# Tuning a nanobody against a bacterial DUF503 domain-containing protein

The surface covered by this nanobody was mostly helical, a stretch of a bacterial DUF503 domain-containing protein where acidic and basic side chains mingled with a glycine, a leucine, a threonine and a tyrosine. All structures and binding effects described here came from computation, not measurement.

Target sequence: MFIYCLEIHLALPCFSLKEKRGIVKSITGRARNRFNVSCAEVARQDNPRVAVLGFVTISPDKGLARTALERVEDWIYEEWPDVEITGEDISLV

Starting nanobody: QVQLVESGGGPVEAGGSLRLSCAASGRTSLIKTMAWFRQAPGKEREFLSVLSWSSGSTSIADSVKGRFTMSRDPAKITVYLQMNGLKPEDTAVYYCAAGRSNDDDDLDNPNYYPDWGQGTQVTVSS

Predicted starting complex, target first:
Amino acid sequence: MFIYCLEIHLALPCFSLKEKRGIVKSITGRARNRFNVSCAEVARQDNPRVAVLGFVTISPDKGLARTALERVEDWIYEEWPDVEITGEDISLV
Amino acid sequence: QVQLVESGGGPVEAGGSLRLSCAASGRTSLIKTMAWFRQAPGKEREFLSVLSWSSGSTSIADSVKGRFTMSRDPAKITVYLQMNGLKPEDTAVYYCAAGRSNDDDDLDNPNYYPDWGQGTQVTVSS
């Protein structure tokens, strides 16, 4: 059994926390529907210009767990072109 | 987000040689490894070879060792599979794959690779 975590850092085109919460909710809500992941905003909650999101997945196959999270990153890159990915880390838990 | 295009397949007589190419485009900075797999009809994908992009080092499956060699073009994001002494059992679709991690313990696992080409057919006749 393998558990992988993606920590992804985003720069947002937002000027208010209300705007940011809308984008973060859209990303995390859609990710839970599209992928086999649990996810949340995990840091920097009081800064409207950035978000740090965490995603986790479980699989009996190490490769499937890792590539599932790589596909989440690709999906964010493709679906939110105004959001910049400033850093990412995928690690075994 | 990484696109891979294989070429160089085709019909070849037993004992012959082919050189396959795989060119990468798109977000190529994500690439840490590139690999060759093949799939014969009704069989699972079989690992053939992997190259670490940073070191240029290669590993090759025992089943094709001595006949197949993997190499790269350092000027392009392109890898090659040189196949010599081809046999009818080498008939398969040959796939290029790109991985985003240098975890050496899992590089022969097709599930490790998020990006795949469409494949090129190699047909070896008697």
């Amino acid at each position: 059994m393998f558990i992988y975590c993606l920590e992804i850092h985003l720069a947002l085109p937002c000027f208010s926390l209300k705007e940011k919460r809308g984008i973060v909710k859209s990303i995390t809500g859609r990710a839970r529907n599209r992928f086999n992941v649990s996810c949340a905003e995990v840091a920097r909650q009081d800064n409207p210009r950035v978000a740090v999101l965490g995603f986790v997945t479980i699989s009996p196959d190490k490769g499937l767990a890792r590539t599932a999270l790589e596909r989440v990153e690709d999906w964010i890159y493709e679906e939110w072109p105004d959001v910049e990915i400033t850093g990412e880390d995928i690690s075994l838990v | 987000q990484v696109q891979l295009v294989e070429s160089g397949g085709g019909p070849v007589e037993a004992g012959g040689s082919l050189r396959l190419s795989c060119a990468a485009s798109g977000r190529t900075s994500l690439i840490k490894t590139m690999a060759w797999f093949r799939q014969a009809p009704g069989k699972e994908r079989e690992f053939l070879s992997v190259l670490s992009w940073s070191s240029g080092s290669t590993s090759i499956a025992d089943s094709v060792k001595g006949r197949f060699t993997m190499s790269r073009d350092p000027a392009k994001i392109t890898v090659y599979l040189q196949m010599n002494g081809l046999k009818p059992e080498d008939t398969a679709v040959y796939y290029c794959a790109a991985g985003r991690s240098n975890d050496d313990d899992d590089l022969d696992n097709p599930n490790y690779y998020p990006d795949w080409g469409q494949g090129t057919q190699v047909t070896v006749s008697s």

Residues are numbered sequentially along each chain, not by an antibody scheme. The binder's CDR3 loop lay along the target from Asp61 to Asp74, while its Gln1 and the CDR1 residue Arg27 reached the end around Asp74, Tyr77 and Glu78. Each trial made substitutions in the parent sequence, meaning the best design up to that point.

## Trial 1: Asp103Leu and Asn109Tyr

According to the prediction, the Asp103Leu/Asn109Tyr variant bound far worse than the parent sequence. In CDR3, Asp103 had made no steady contact, and Asn109 had only brushed the target's Asp61 and Gly63. The variant could not be placed reliably on the target, and such faint original contacts did not explain the loss.

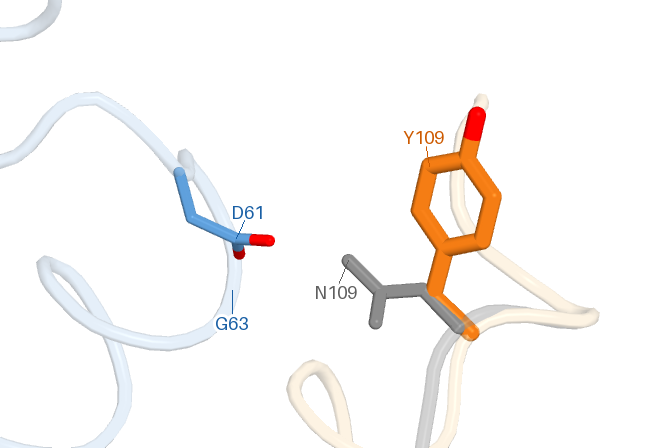
Asn109Tyr beside target Asp61 and Gly63, with the old side chain gray, the new one orange and target residues blue. These views use one predicted model apiece and draw its polar contacts as dashes; the text goes by what most predictions agree on, which may be fewer bonds.

## Trial 2: Asn111Phe

Next to the parent sequence, Asn111Phe was predicted to bind far worse. This CDR3 asparagine had hydrogen-bonded to the target's Asp61, packed against Asp61, Gly63 and Leu64, and formed a backbone hydrogen bond with Thr67. With phenylalanine, no dependable pose emerged. A bulky ring that cannot hydrogen-bond like an amide probably suited this spot poorly.

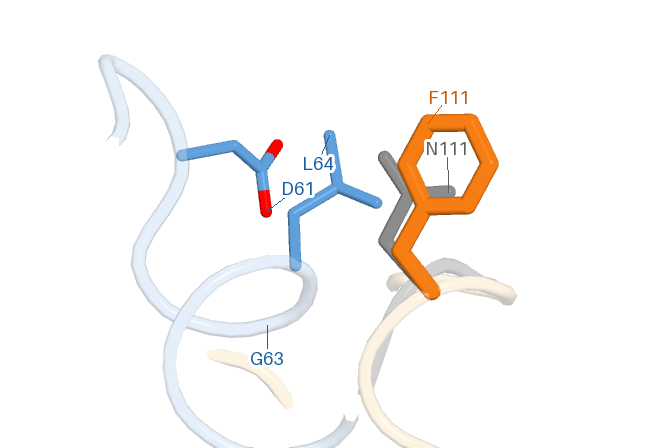
Asn111Phe with target Asp61, Gly63 and Leu64.

## Trial 3: Arg27Lys and Asp103Gln

For Arg27Lys with Asp103Gln, the model expected binding to fall. The binder's Arg27 had formed a salt bridge with target Asp74 and rested against Tyr77, whereas Asp103 had no regular partner. Lysine keeps the charge but lacks arginine's flat guanidinium group, which may have mattered. The variant's position was uncertain, however, and neither substitution could be singled out.

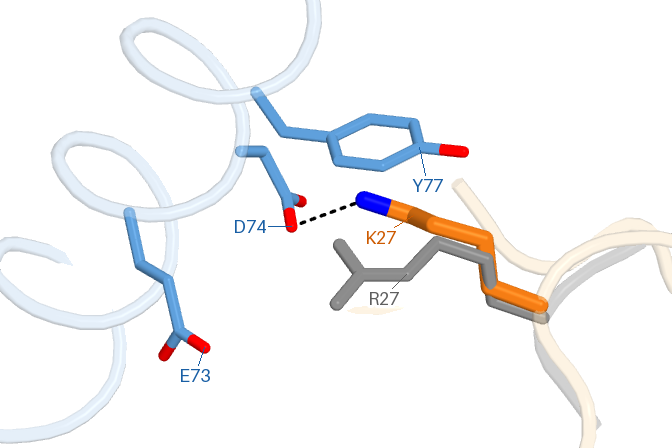
Arg27Lys with target Glu73, Asp74 and Tyr77.

## Trial 4: Asn111Trp and Tyr113Phe

The prediction had Asn111Trp with Tyr113Phe binding far worse than the parent sequence, and gave no trustworthy arrangement of the complex. The binder's Tyr113 had only grazed target Thr67 and Arg71. Replacing the well-connected Asn111 with another large ring was the likelier cause, given trial 2, though the pair was tested together.

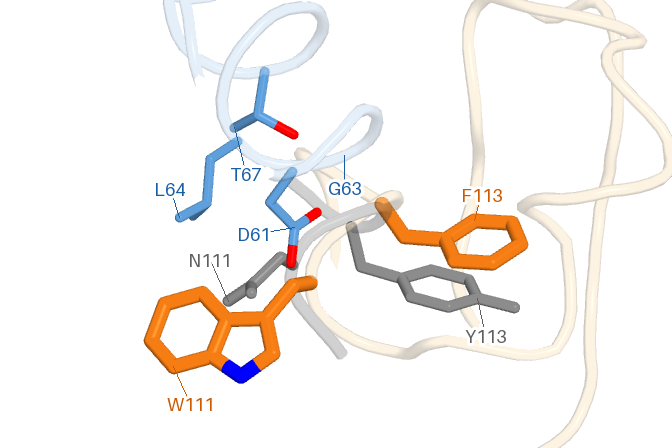
Asn111Trp and Tyr113Phe with target Asp61, Gly63, Leu64 and Thr67.

## Trial 5: Tyr112Met

Compared with the parent sequence, Tyr112Met was predicted to bind better. The CDR3 tyrosine had skimmed the target's Gly63, Thr67 and Glu70. Methionine packed against Lys62 and Gly63, and the binder's Arg100 gained a backbone hydrogen bond with target Arg66. Glycine leaves a helix surface exposed, and a nonpolar side chain without tyrosine's hydroxyl may have settled there more readily. Tyr112Met was carried forward.

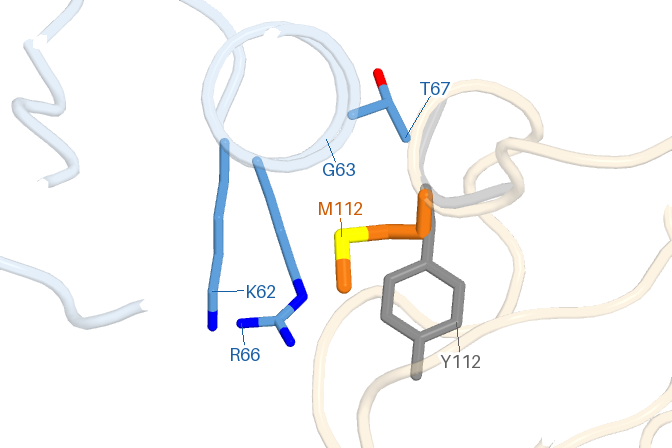
Tyr112Met with target Lys62, Gly63, Arg66 and Thr67.

## Trial 6: Arg27Phe

For Arg27Phe, the model expected weaker binding. In the parent sequence, Arg27 now formed salt bridges with both Glu73 and Asp74 of the target. Phenylalanine preserved the packing on Tyr77 but gave up those bridges, and the backbone hydrogen bond between binder Arg100 and target Arg66 also disappeared. Packing alone apparently could not replace charge pairing at this acidic patch.

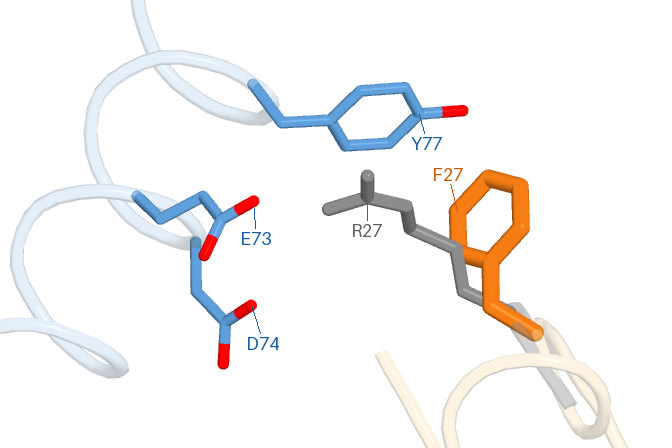
Arg27Phe with target Glu73, Asp74 and Tyr77.

## Trial 7: Asp105Tyr and Asn111Ser

By the prediction, the Asp105Tyr/Asn111Ser variant bound far worse than the parent sequence. In CDR3, Asp105 had formed a salt bridge with target Lys62, which tyrosine scarcely reached. Ser111 still packed on Gly63 and Leu64 but lost the hydrogen bonds to Asp61 and Thr67.

The binder's Asp103 and Met112 also let go of Lys62, and Arg100 lost its backbone bond with Arg66. Both substitutions removed polar contacts, so either could have loosened the loop.

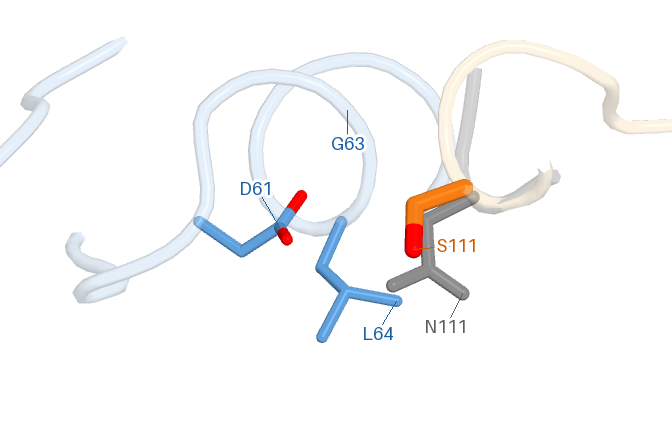
Asn111Ser with target Asp61, Gly63 and Leu64.

## Trial 8: Ser55Asp and Pro114Leu

Against the parent sequence, Ser55Asp with Pro114Leu gave better predicted binding. Position 55, in CDR2, had no lasting target contact before or after. In CDR3, Pro114 had packed on target Thr67, and leucine extended that contact to Glu70 and Arg71, although binder Gln1 lost a hydrogen bond to the backbone of Asp74.

Long charged side chains have nonpolar stems that a leucine can lean on. That made Pro114Leu the more plausible contributor, but it was not tested alone. Both substitutions were kept.

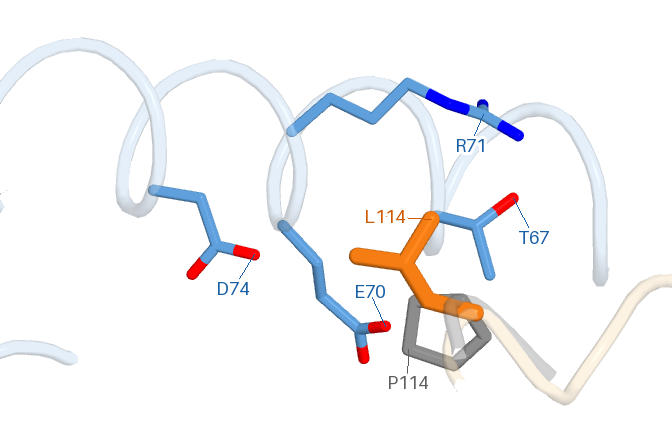
Pro114Leu with target Thr67, Glu70, Arg71 and Asp74.

## Trial 9: Arg27Phe and Asp106Tyr

For Arg27Phe with Asp106Tyr, the model expected binding to fall steeply. Phe27 again kept target Tyr77 while forfeiting the salt bridges to Glu73 and Asp74. In CDR3, Tyr106 added packing on target Phe2 to the aspartate's contact with Lys62. Meanwhile, binder Asn109 lost a hydrogen bond to Asp61, and Asn111 its backbone bond with Thr67. The extra packing apparently could not offset polar losses at both ends of the site.

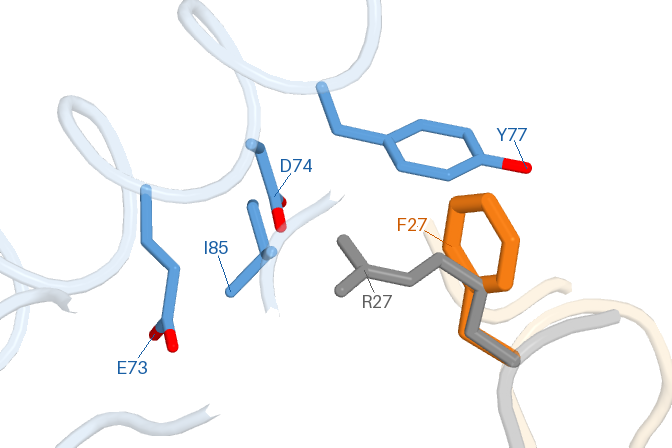
Arg27Phe with target Glu73, Asp74, Tyr77 and Ile85.

## Trial 10: Arg100His and Asn111Phe

According to the prediction, Arg100His with Asn111Phe bound far worse than the parent sequence. Besides its backbone bond with target Arg66, the CDR3 residue Arg100 had packed on Glu70 and formed a salt bridge with Asp74. Histidine is shorter and mostly uncharged. No convincing pose was found, but Asn111Phe had been damaging by itself, so histidine's share remained unknown.

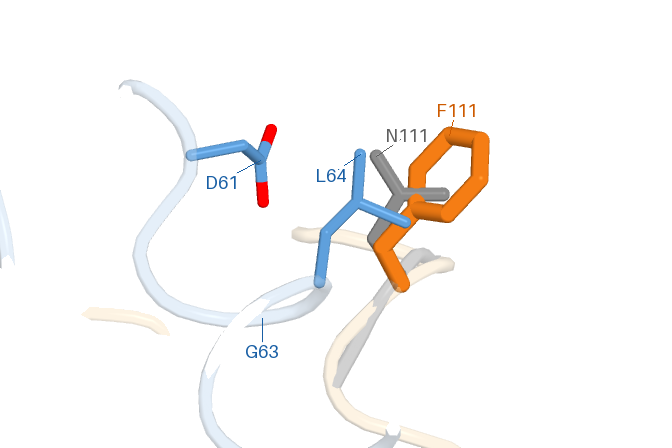
Asn111Phe, with the variant laid onto the earlier design's pose, beside target Asp61, Gly63 and Leu64.

## Trial 11: Arg100Lys

Next to the parent sequence, Arg100Lys was predicted to bind worse. Lysine retained the packing on target Glu70 and the salt bridge with Asp74, but not the backbone bond with Arg66. Binder Leu114 also lost contact with Thr67, while Asp115 no longer sat near the like-charged Asp74. Arginine's shape, as well as its charge, seemed to help seat CDR3.

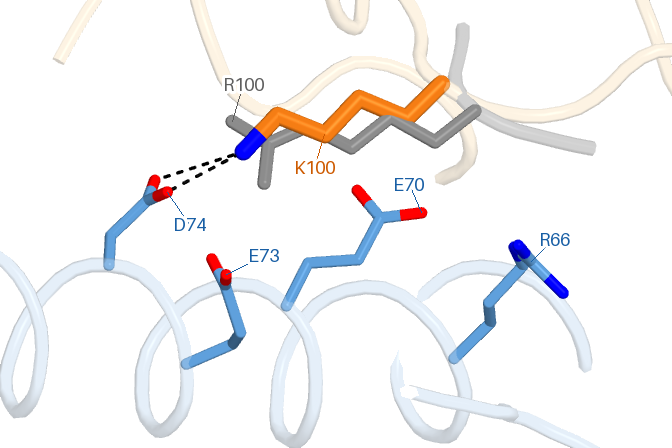
Arg100Lys with target Arg66, Glu70, Glu73 and Asp74.

## Trial 12: Ser101Asp, Asn109Lys, Met112Trp and Leu114Tyr

For Ser101Asp, Asn109Lys, Met112Trp and Leu114Tyr together, the model expected a large drop in binding. All were CDR3 contact positions: Ser101 had packed on target Arg66, Asn109 had hydrogen-bonded to Asp61, Met112 had covered Gly63, and Leu114 had lain across Thr67, Glu70 and Arg71. New charges and larger rings may have disrupted the fit, but without a reliable pose their effects could not be separated.

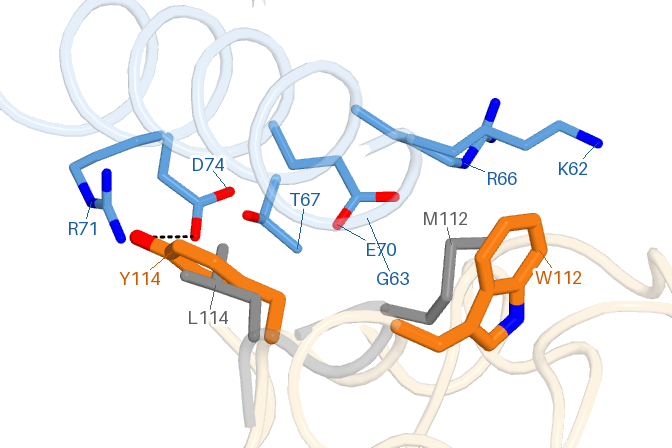
Leu114Tyr and Met112Trp with target Lys62, Gly63, Arg66, Thr67, Glu70, Arg71 and Asp74.

## Trial 13: Met112His and Tyr113Thr

The prediction placed Met112His with Tyr113Thr far below the parent sequence, and left the binding mode unresolved. The binder's Met112 had packed on target Gly63, while Tyr113 had hardly met Thr67. Polar histidine may have covered the glycine poorly, or Tyr113 may have supported the loop's shape in a way its target contacts did not reveal.

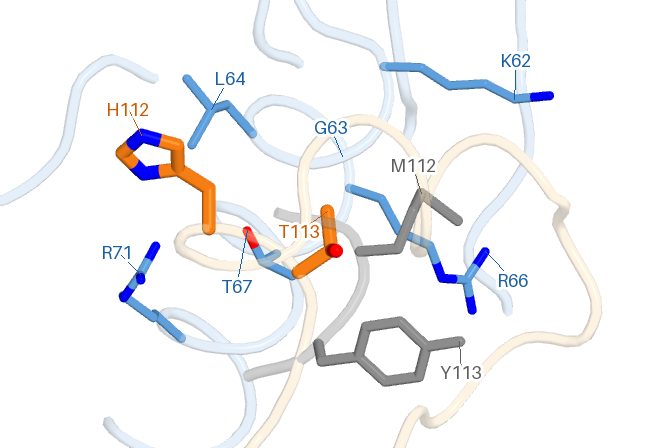
Met112His and Tyr113Thr, with the variant laid onto the earlier design's pose, beside target Lys62, Gly63, Leu64, Arg66, Thr67 and Arg71.

## Trial 14: Leu30Ile, Arg100Ser, Tyr113Met and Leu114Val

Relative to the parent sequence, the combination of Leu30Ile, Arg100Ser, Tyr113Met and Leu114Val was predicted to bind far worse. Leu30, in CDR1, had been marginal beside target Glu73 and Asp74, as had Tyr113 beside Thr67. Serine could not reproduce Arg100's salt bridge with Asp74, and valine had less reach than Leu114. These were plausible causes only, since the variant found no well-defined position.

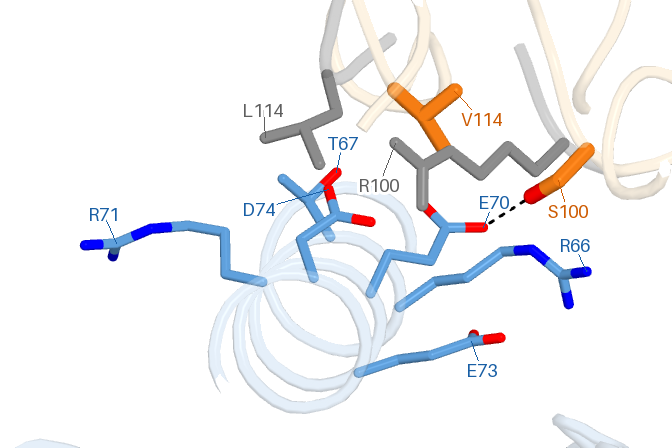
Arg100Ser and Leu114Val with target Arg66, Thr67, Glu70, Arg71, Glu73 and Asp74.

## Trial 15: Ser101Ala

For Ser101Ala, the model expected binding to hold about steady. Alanine packed on target Arg66 as serine had, suggesting that the hydroxyl was dispensable. Elsewhere, binder Asp104 took over from Asp103 in a salt bridge with target Lys62. The parent sequence stayed unchanged.

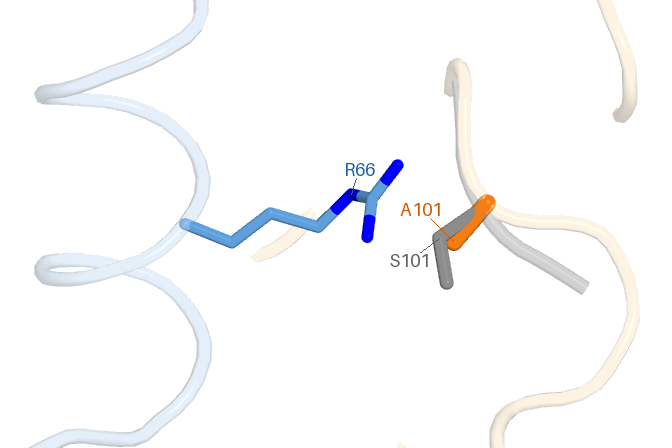
Ser101Ala with target Arg66.

## Trial 16: Ser101Ala, Asp106Glu, Leu107Pro and Met112Phe

According to the prediction, the variant with Ser101Ala, Asp106Glu, Leu107Pro and Met112Phe bound better than the parent sequence. Ala101 stayed against target Arg66, Glu106 touched Lys62 more lightly than aspartate had, and position 107 still had no steady contact. Where Met112 had packed only on Gly63, phenylalanine spread across Lys62, Gly63 and Arg66.

The gain came despite binder Gln1 losing its hydrogen bond to Glu78 and Asp103 its salt bridge with Lys62. A nonpolar ring lying over the glycine, between long side chains, offered a likely explanation, though proline might also have stiffened the loop. All four substitutions were carried forward.

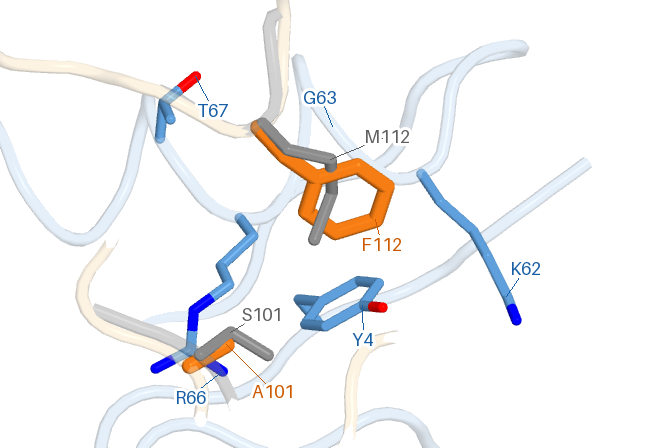
Met112Phe and Ser101Ala with target Tyr4, Lys62, Gly63, Arg66 and Thr67.

## Trial 17: Arg27Lys

Next to the parent sequence, Arg27Lys was predicted to bind worse. Arginine had bridged to target Glu73 and Asp74 and packed on Tyr77, whereas lysine held no steady contact. Tested alone, this substitution suggested that positive charge was insufficient without arginine's reach and broad hydrogen-bonding group.

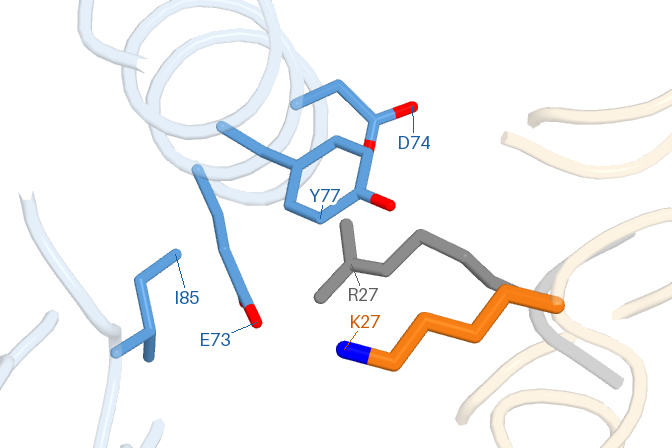
Arg27Lys with target Glu73, Asp74, Tyr77 and Ile85.

## The resulting design

The best design came from trial 16 and differed from the start by Ser55Asp, Ser101Ala, Asp106Glu, Leu107Pro, Tyr112Phe and Pro114Leu. It was predicted to bind far better than the starting nanobody, with a confidently modelled interface.

Final nanobody: QVQLVESGGGPVEAGGSLRLSCAASGRTSLIKTMAWFRQAPGKEREFLSVLSWSDGSTSIADSVKGRFTMSRDPAKITVYLQMNGLKPEDTAVYYCAAGRANDDDEPDNPNFYLDWGQGTQVTVSS

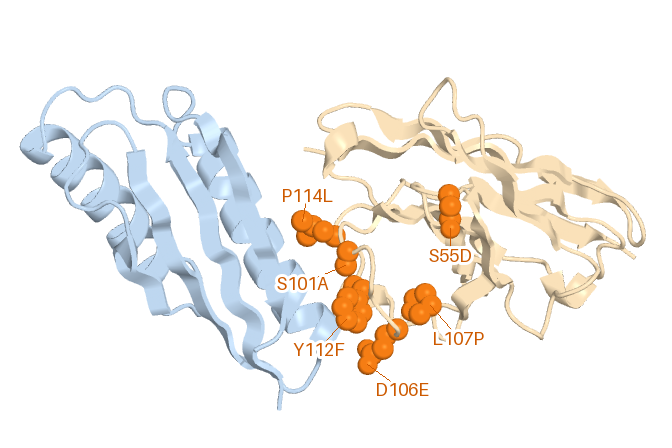
The whole final complex, with the target pale blue, the binder pale orange and side chains that differ from the start as orange spheres.

## What this target wants from a binder

The predictions favored arginine at binder positions 27 and 100, facing the target's acidic patch. Arg27 paired with Glu73 and Asp74 and packed on Tyr77, while Arg100 engaged Arg66, Glu70 and Asp74. At the other end, they favored the small amide of Asn111 against Asp61, Gly63 and Leu64. Binder Asn109 also hydrogen-bonded to Asp61 and Asp105 paired with Lys62, although neither was varied alone.

Along the helix, the predictions favored nonpolar packing: methionine or phenylalanine at binder position 112 over target Gly63, and leucine at 114 across Thr67, Glu70 and Arg71. The phenylalanine and leucine each arrived with other substitutions, so their individual benefits remained inferred. A small serine or alanine served at position 101, against Arg66.

The changes to avoid, by these predictions, were replacing either arginine, even with lysine, putting a large ring at position 111, and trading salt bridges or hydrogen bonds for extra bulk.